Design review of a minibinder against a DUF2203 domain-containing protein

The target was a DUF2203 domain-containing protein from the Nitrospinae/Tectomicrobia group.

Target sequence, possibly a single domain of the protein: MAIFTLEEARRLLPQVKDITQHYHDLVEEQRDALADPNDAAEVARVEQHMNELLQEWASALNALGVDVKGLWLADFDSGDGYYYCWQLGEADIEHFHRYETGFAGRRPIDLLD

Starting sequence of the 75-residue binder: SEYRFFFGILVLMMFLTMNGFPDEAREMLREIGRSPKDEAVEKFEEFIEVLREEGGFSEEELDEITASFDEIINQ

Computed backbone of the complex, before any changes:
């Protein structure tokens, strides 16, 4: 995985957002295709397709050096004991969390100054 | 559609499966997704405790799973 300054992470974010939105929309289309959650064959086909989409999403972010630790979350390693973190739907990178905590431990980026 | 919760859990399950989540834990999530929400919360809490007692999951990993579940159930 790569090491980012905040400025480098923010510069890459538009591409991360586009990729993540694209795969999120494709996964959501599988919801519309699922007519009966009790039909085991139908559910299995949807599961297989979602697995492929999620693997492609994670691989695309990993190819940019970005960590994928949670669903529709992106972590940019600062190299200093914390990740700059972004969740799908957020306009910019506005939070960080330490290596030893997860998303629930995220803090506003302003606290790093 | 009317299966929003079930679908959300299914997506979470598939995400965890691609990260090496064991088959037994998958089936627990599948049952949770088919449960009424009040029962699902209790089953999820039990599920997390099972994972914690098994070992092999850090508190960070359990926290990420819990955050995803909370997002799904509060939609």
């Amino acid at each position: 995985m790569a090491i980012f300054t905040l400025e480098e992470a923010r510069r890459l974010l538009p591409q991360v957002k586009d990729i993540t939105q694209h795969y999120h929309d494709l996964v959501e289309e599988q919801r519309d295709a699922l007519a009966d959650p009790n039909d085991a064959a139908e559910v299995a086909r949807v599961e297989q397709h979602m697995n492929e989409l999620l693997q492609e999403w994670a691989s695309a972010l990993n190819a940019l050096g970005v960590d994928v630790k949670g669903l529709w979350l992106a972590d940019f390693d600062s190299g200093d004991g914390y990740y700059y973190c972004w969740q799908l739907g957020e306009a910019d990178i506005e939070h960080f969390h330490r290596y030893e905590t997860g998303f629930a431990g995220r803090r506003p980026i302003d606290l790093l100054d | 559609s009317e299966y929003r919760f079930f679908f959300g859990i299914l997506v979470l399950m598939m995400f965890l499966t691609m990260n090496g989540f064991p088959d037994e834990a998958r089936e627990m999530l599948r049952e949770i997704g088919r449960s009424p929400k009040d029962e699902a919360v209790e089953k999820f809490e039990e599920f997390i405790e099972v994972l914690r007692e098994e070992g092999g999951f850090s508190e960070e990993e359990l926290d990420e799973i819990t955050a995803s579940f909370d997002e799904i159930i509060n939609q």

Every structure described here, and every gain, loss or neutral effect, was a computational estimate rather than a measurement.

The first variant, M14Q in binder helix 1, improved predicted binding. Glutamine lay against target E47, M50 and N51, just as methionine had. An amide may suit this partly polar patch better, although the local contacts did not explain the gain. Farther away, binder E60 formed a salt bridge with target K69, and binder D63 and A67 met target G102 and F103, respectively. This variant became the parent sequence.

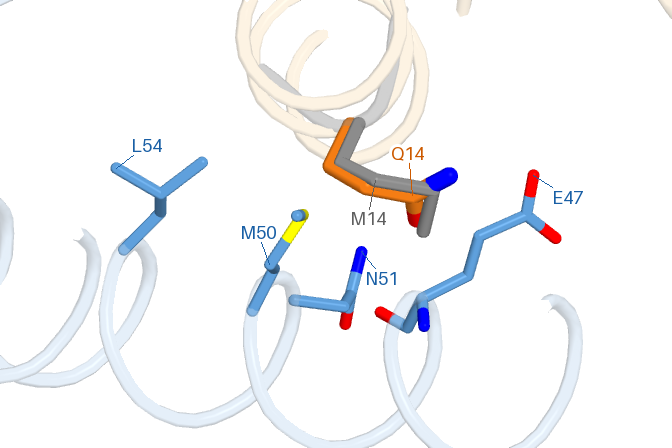
M14Q beside target E47, M50, N51 and L54, with the old side chain in gray, the new one in orange and target residues in blue. Throughout, dashed lines are the polar contacts of just the one model drawn; the text counts only contacts that most of the models share.

N19K in helix 1, combined with E60A and E71R in helix 4, ranked much higher than the parent sequence. Where N19 had made no lasting contact, K19 hydrogen-bonded to the backbone of target V68. A60 kept contact with target T101 and gave up the salt bridge to target K69, but it also removed a negative charge from near target D75. R71 only grazed the target. The added hydrogen bond and the relief of repulsion were both plausible contributors, though neither was isolated. All three substitutions were carried forward.

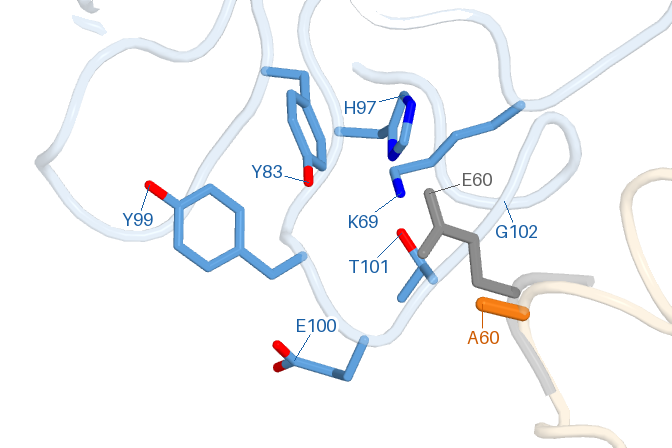
E60A with the surrounding target residues, including K69, E100, T101 and G102.

A variant with Y3K in the N-terminal loop, R4E in helix 1 and S68D in helix 4 came out behind in the prediction. K3 traded tyrosine's contact with target P37 for hydrogen bonds to the backbone of target R31 and L34. E4 removed a positive charge beside target R31, and D68 bonded to the backbone of target L71. These changes looked favorable and did not explain the decline, although binder D63 also lost its packing against target G102 and A104.

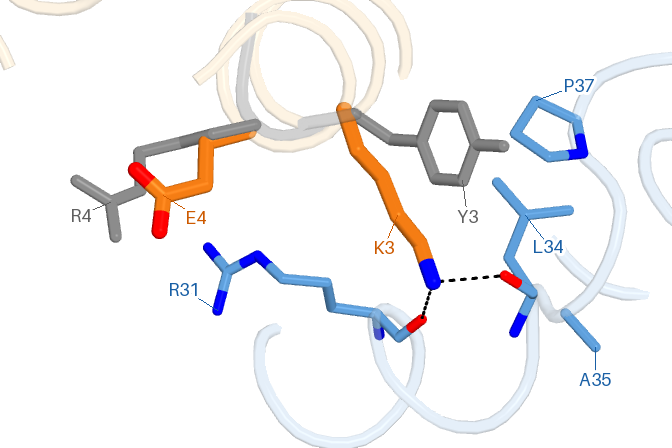
Y3K and R4E near target R31, L34, A35 and P37.

D63A, alone in helix 4, reduced predicted binding. Aspartate had hydrogen-bonded to the backbone of the target loop at G102, F103 and A104, whereas alanine merely brushed A104. Binder A60 and A67 also lost their contacts with this loop. A methyl group cannot accept hydrogen bonds, so the substitution probably loosened the hold of helix 4.

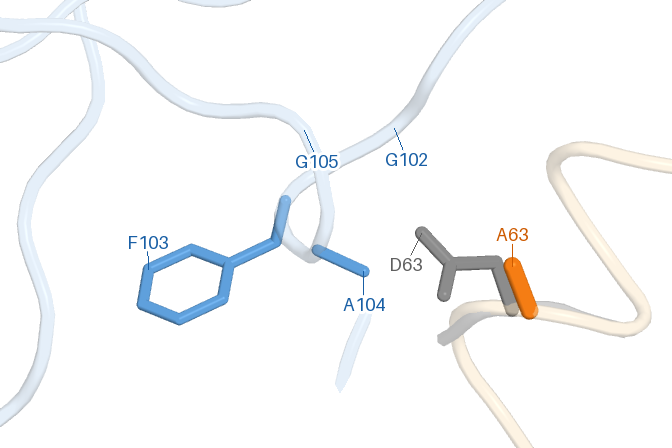
D63A beside target G102, F103, A104 and G105.

With D63S at the same position, predicted binding was essentially unchanged. Serine preserved the hydrogen bonds to the backbone of target F103 and A104, though not the one to G102. Set against alanine, this suggested that a short hydrogen-bonding side chain mattered more than a negative charge. The parent sequence kept D63.

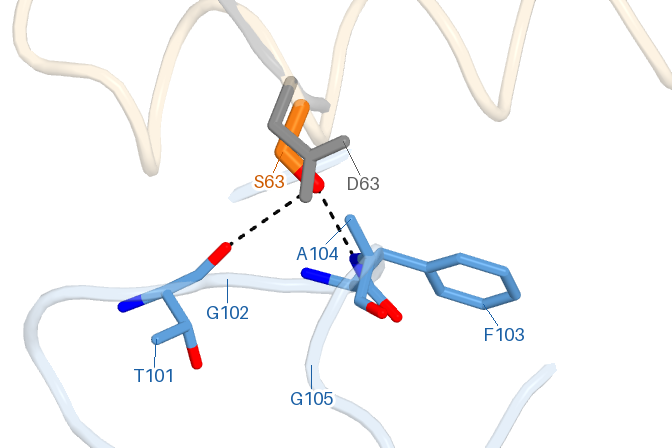
D63S alongside target residues T101 through G105.

F7E and L12I in helix 1, together with R30I in helix 2, ranked far lower. The binder could no longer be placed reliably, so its new contacts were unknown. F7 had nestled among target V27, E28, Q30, R31 and M50, binder R30 had formed a salt bridge with target E47, and L12 had grazed target L71. Putting a charge in the aromatic ring's place and removing the salt bridge were likely costs, but the branched I12 could also have contributed.

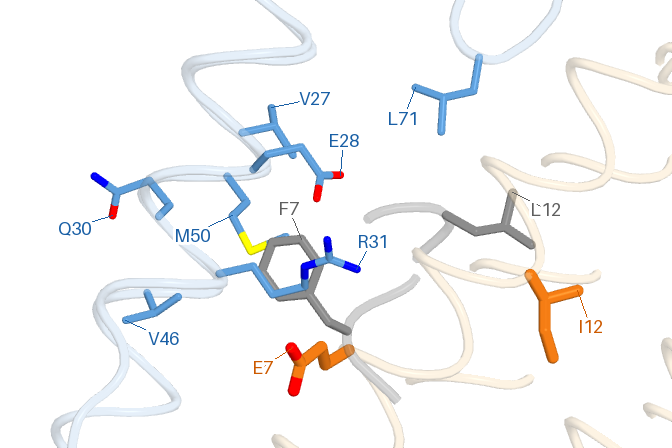
F7E and L12I with target residues including V27, E28, R31, M50 and L71.

The single substitution S68V in helix 4 sharply reduced predicted binding. Valine made fuller contact with target L71 than serine had, but binder F15 lost its contacts with target W57, V68 and K69. The bulkier, branched side chain may have shifted how the helices sat, gaining a small hydrophobic contact at the expense of a more valuable one.

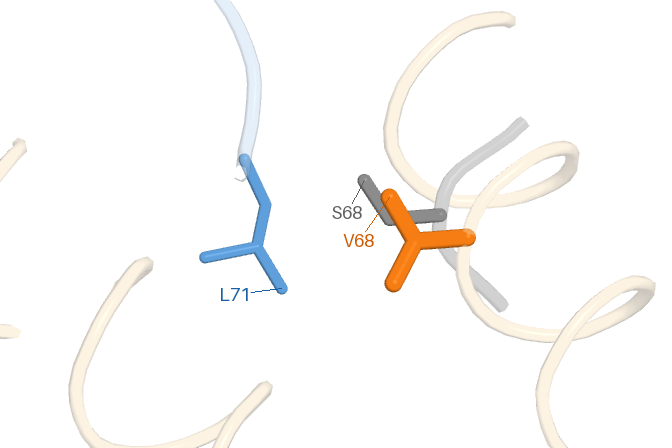
Binder substitution S68V next to target L71.

Combining Y3I in the N-terminal loop, R34Y in helix 2 and D63Q in helix 4 put the variant far behind in the prediction. I3 still rested on target P37, and Y34 kept a hydrogen bond to that residue's backbone while losing the one to target N38. Q63 touched target A104 but made none of aspartate's backbone hydrogen bonds. Glutamine may have been too long for that site, although its share of the loss was uncertain.

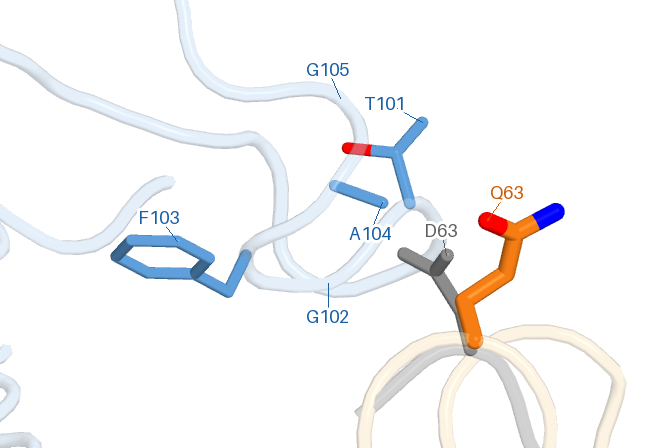
D63Q with target T101, G102, F103, A104 and G105.

F15H in helix 1 ranked much lower than the parent sequence. Phenylalanine had filled a site lined by target W57, V68, K69, G70 and L71, and with histidine no dependable binding arrangement emerged. As the only substitution, it was good evidence that this largely nonpolar site was poorly served by a smaller, more polar ring.

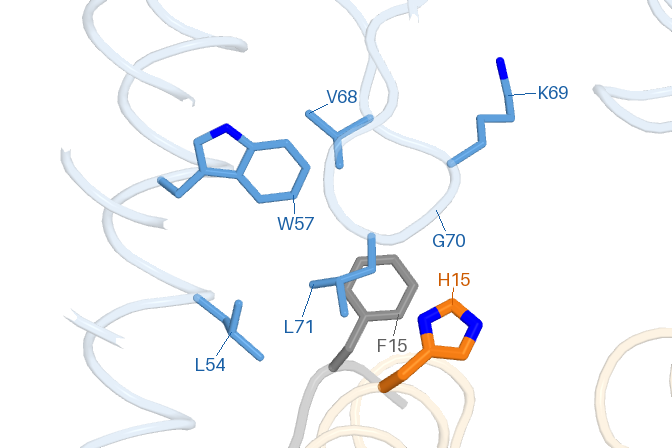
F15H among target L54, W57, V68, K69, G70 and L71.

V11A and M13S in helix 1, with R71G in helix 4, greatly reduced predicted binding. V11 had reached target V27, M50 and L71, while alanine reached only M50. Binder positions 13 and 71 lost what had been glancing contacts. Thinner hydrophobic packing at position 11 was one likely cause, and glycine might also have destabilized helix 4.

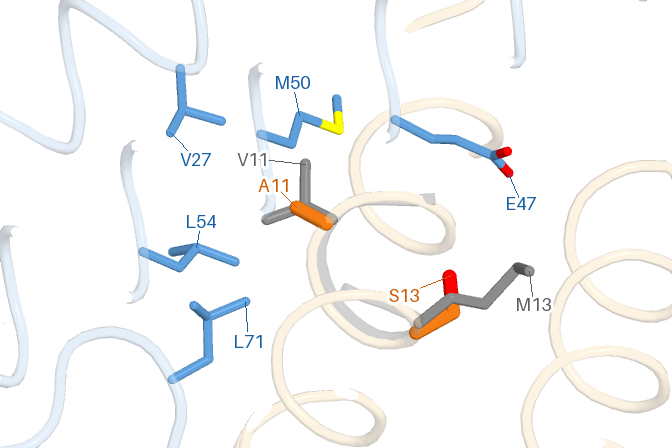
V11A and M13S near target V27, E47, M50, L54 and L71.

On its own, L12V in helix 1 came out far behind in the prediction. Both side chains only skimmed target L71, and the one contact lost was between binder D63 and target G102, so the interface did not account for a drop this large. Leucine may have supported the binder's own fold, since valine is shorter and less favorable in a helix.

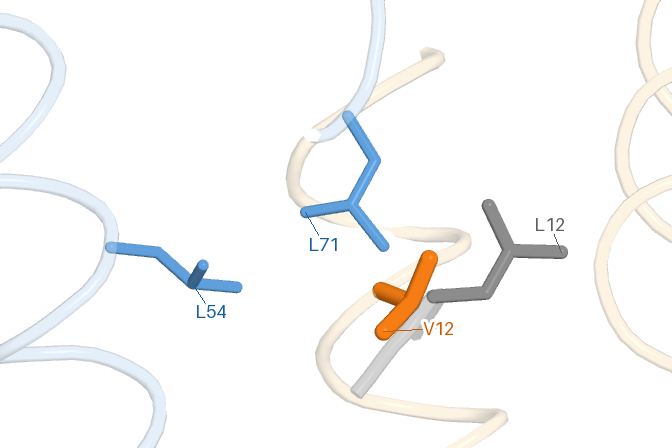
L12V beside target L54 and L71.

The variant carrying L10F in helix 1, R34K in helix 2 and E64Q in helix 4 ranked lower. F10 stayed against target E47 and M50 but exchanged V43 for L34. K34 lost arginine's hydrogen bonds to target P37 and N38. Q64 removed a negative charge near target D75, yet it lost the bond to the backbone of target F103 and leaned on K69 instead. The missing hydrogen bonds may have outweighed any electrostatic benefit.

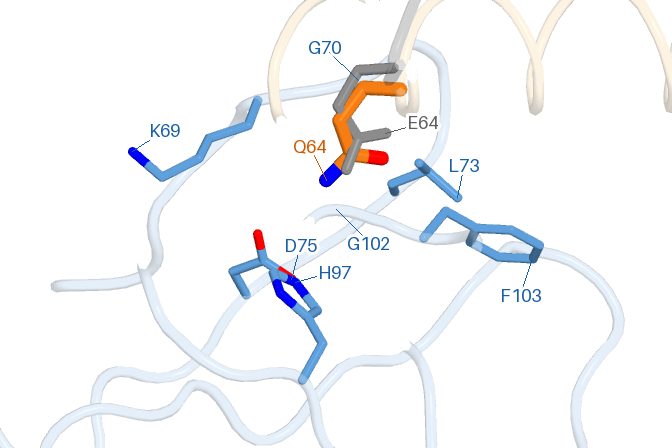
E64Q with target residues including K69, D75, G102 and F103.

F7Y and F15L in helix 1, plus A60G in helix 4, strongly reduced predicted binding. The modelled complex was too uncertain for contacts to be assigned. Tyrosine added a hydroxyl to the ring that had sat by target V27 and M50, leucine removed the ring beside target W57, and glycine removed the methyl group near target T101. Any of these could have hurt, though the outcome agreed with the earlier sensitivity of F15.

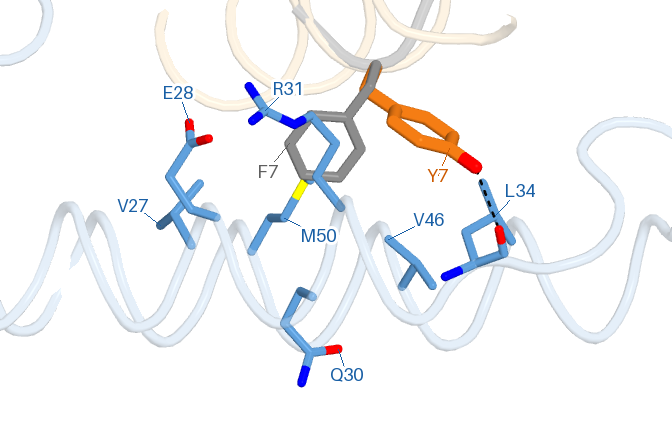
F7Y among target residues including V27, E28, Q30, R31 and M50.

M13V and T17K in helix 1, plus E64N in helix 4, came out ahead in the prediction. V13 and K17 remained in only light contact with target E47 and N51, respectively. N64 shed the charge near target D75, as glutamine had, but kept the hydrogen bond to the backbone of target F103 and added one to that of K69. Binder Q14 also gained hydrogen bonds to target E47 and N51. The shorter amide offered a plausible explanation, though it was not tested alone. All three substitutions entered the parent sequence.

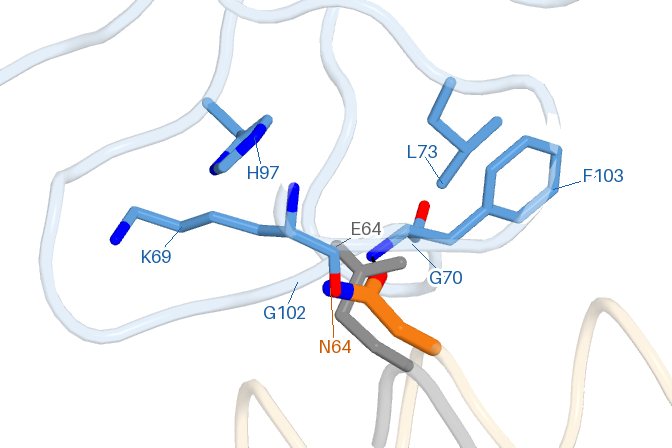
E64N with target K69, G70, L73, H97, G102 and F103.

R4K, Q14K and F15E, all in helix 1, ranked far below the updated parent sequence. No trustworthy placement of the binder was found. K4 retained the positive charge that had been near target R31, while K14 replaced an amide bonded to target E47 and N51. F15E was the likeliest source of trouble, because burying a carboxylate beside target W57, V68 and L71 should be costly.

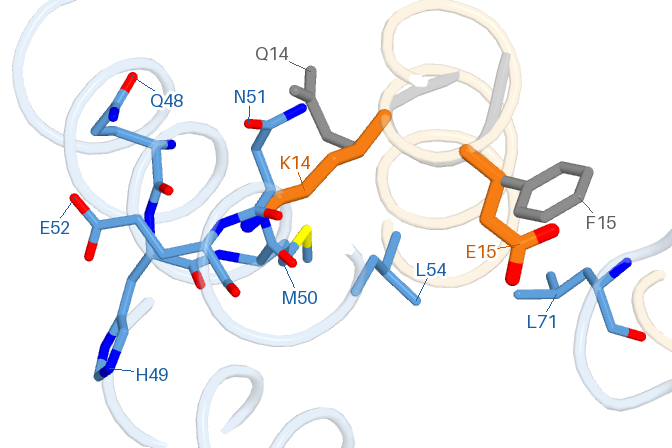
Q14K and F15E, with the variant laid onto the earlier design's pose, near target residues including M50, N51, L54 and L71.

With F15W and K17L in helix 1 and A60L in helix 4, predicted binding was much reduced. None of the new side chains held a consistent contact with the target, so the packing of both F15 and A60 was gone, and binder M18 lost touch with target A58. Tryptophan may have been too large for the phenylalanine site, although the leucines could not be ruled out.

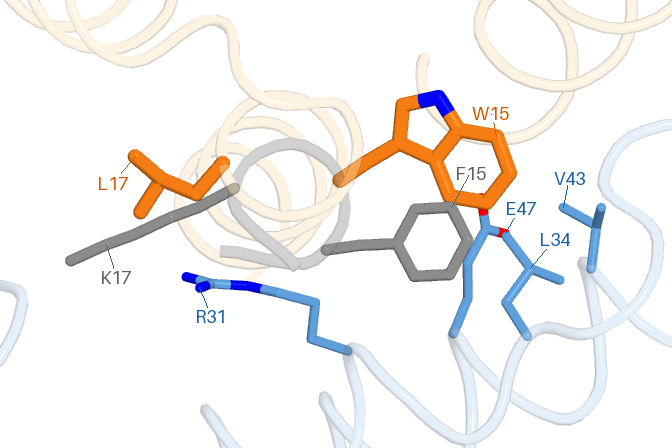
F15W and K17L, with the old binder laid onto the new pose, shown with target R31, L34, V43 and E47.

A variant joining F6W and L12Y in helix 1 to A67E in helix 4 fell far behind in the prediction. Its position on the target was unresolved. In the parent sequence, F6 had covered target L34 and P37, L12 had lain at the edge of target L71, and A67 had met target F103. Crowding by larger rings or a charge against F103 could have been responsible.

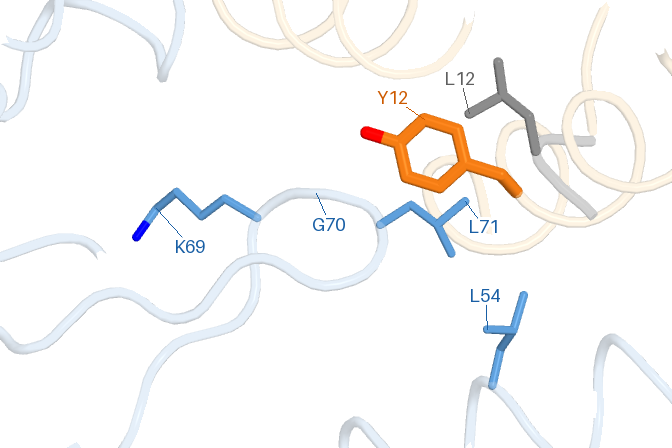
L12Y near target L54, K69, G70 and L71.

Y3K in the N-terminal loop, this time alone, left predicted binding about the same. Tyrosine had rested on target L34 and P37; lysine kept the P37 contact and hydrogen-bonded to the backbone of target R31 and L34, apparently an even trade. This pointed to R4E or S68D as the cause of the earlier decline, although the parent sequence had since changed. Y3 was retained.

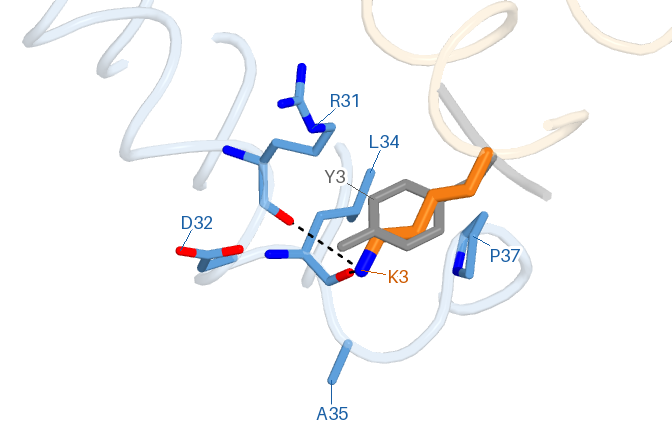
Y3K beside target R31, D32, L34, A35 and P37.

The best design overall carried M13V, M14Q, T17K, N19K, E60A, E64N and E71R. It ranked far higher than the starting design, and its interface was predicted with confidence.

Final sequence: SEYRFFFGILVLVQFLKMKGFPDEAREMLREIGRSPKDEAVEKFEEFIEVLREEGGFSEAELDNITASFDRIINQ

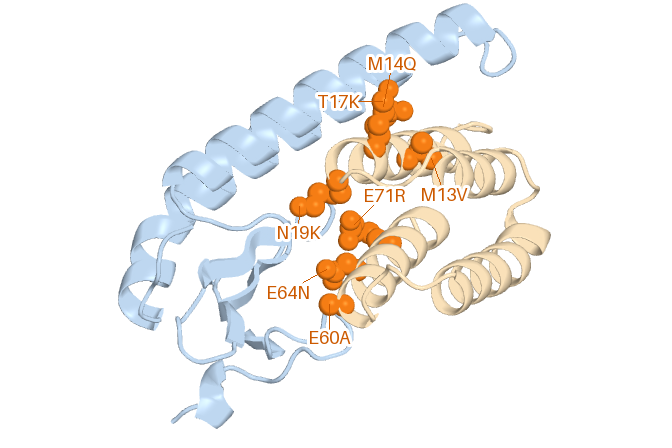
The whole final complex, with the target in pale blue, the binder in pale orange and side chains that differ from the start as orange spheres.

The predictions favored a hydrophobic face on binder helix 1, with F7, L10 and V11 around target M50, F15 beside target W57 and L71, and M18 on target L54. The case for phenylalanine at position 15 was the clearest, as every variant replacing it ranked far lower; positions 7, 10 and 11 were changed only in combinations, and position 18 not at all. Around this face, the preferred design used polar side chains: Q14 at target E47 and N51, K19 at the backbone of target V68, R30 at target E47 and R34 at the backbone of target P37.

On helix 4, the predictions favored short side chains facing the target loop from T101 to A104: alanine at position 60, aspartate or serine at 63, and asparagine at 64, with the first and last supported only in combination. They argued against charge or altered ring size at the aromatic anchors, valine at binder positions 12 or 68, alanine at 63 and, more tentatively, acidic residues near target D75.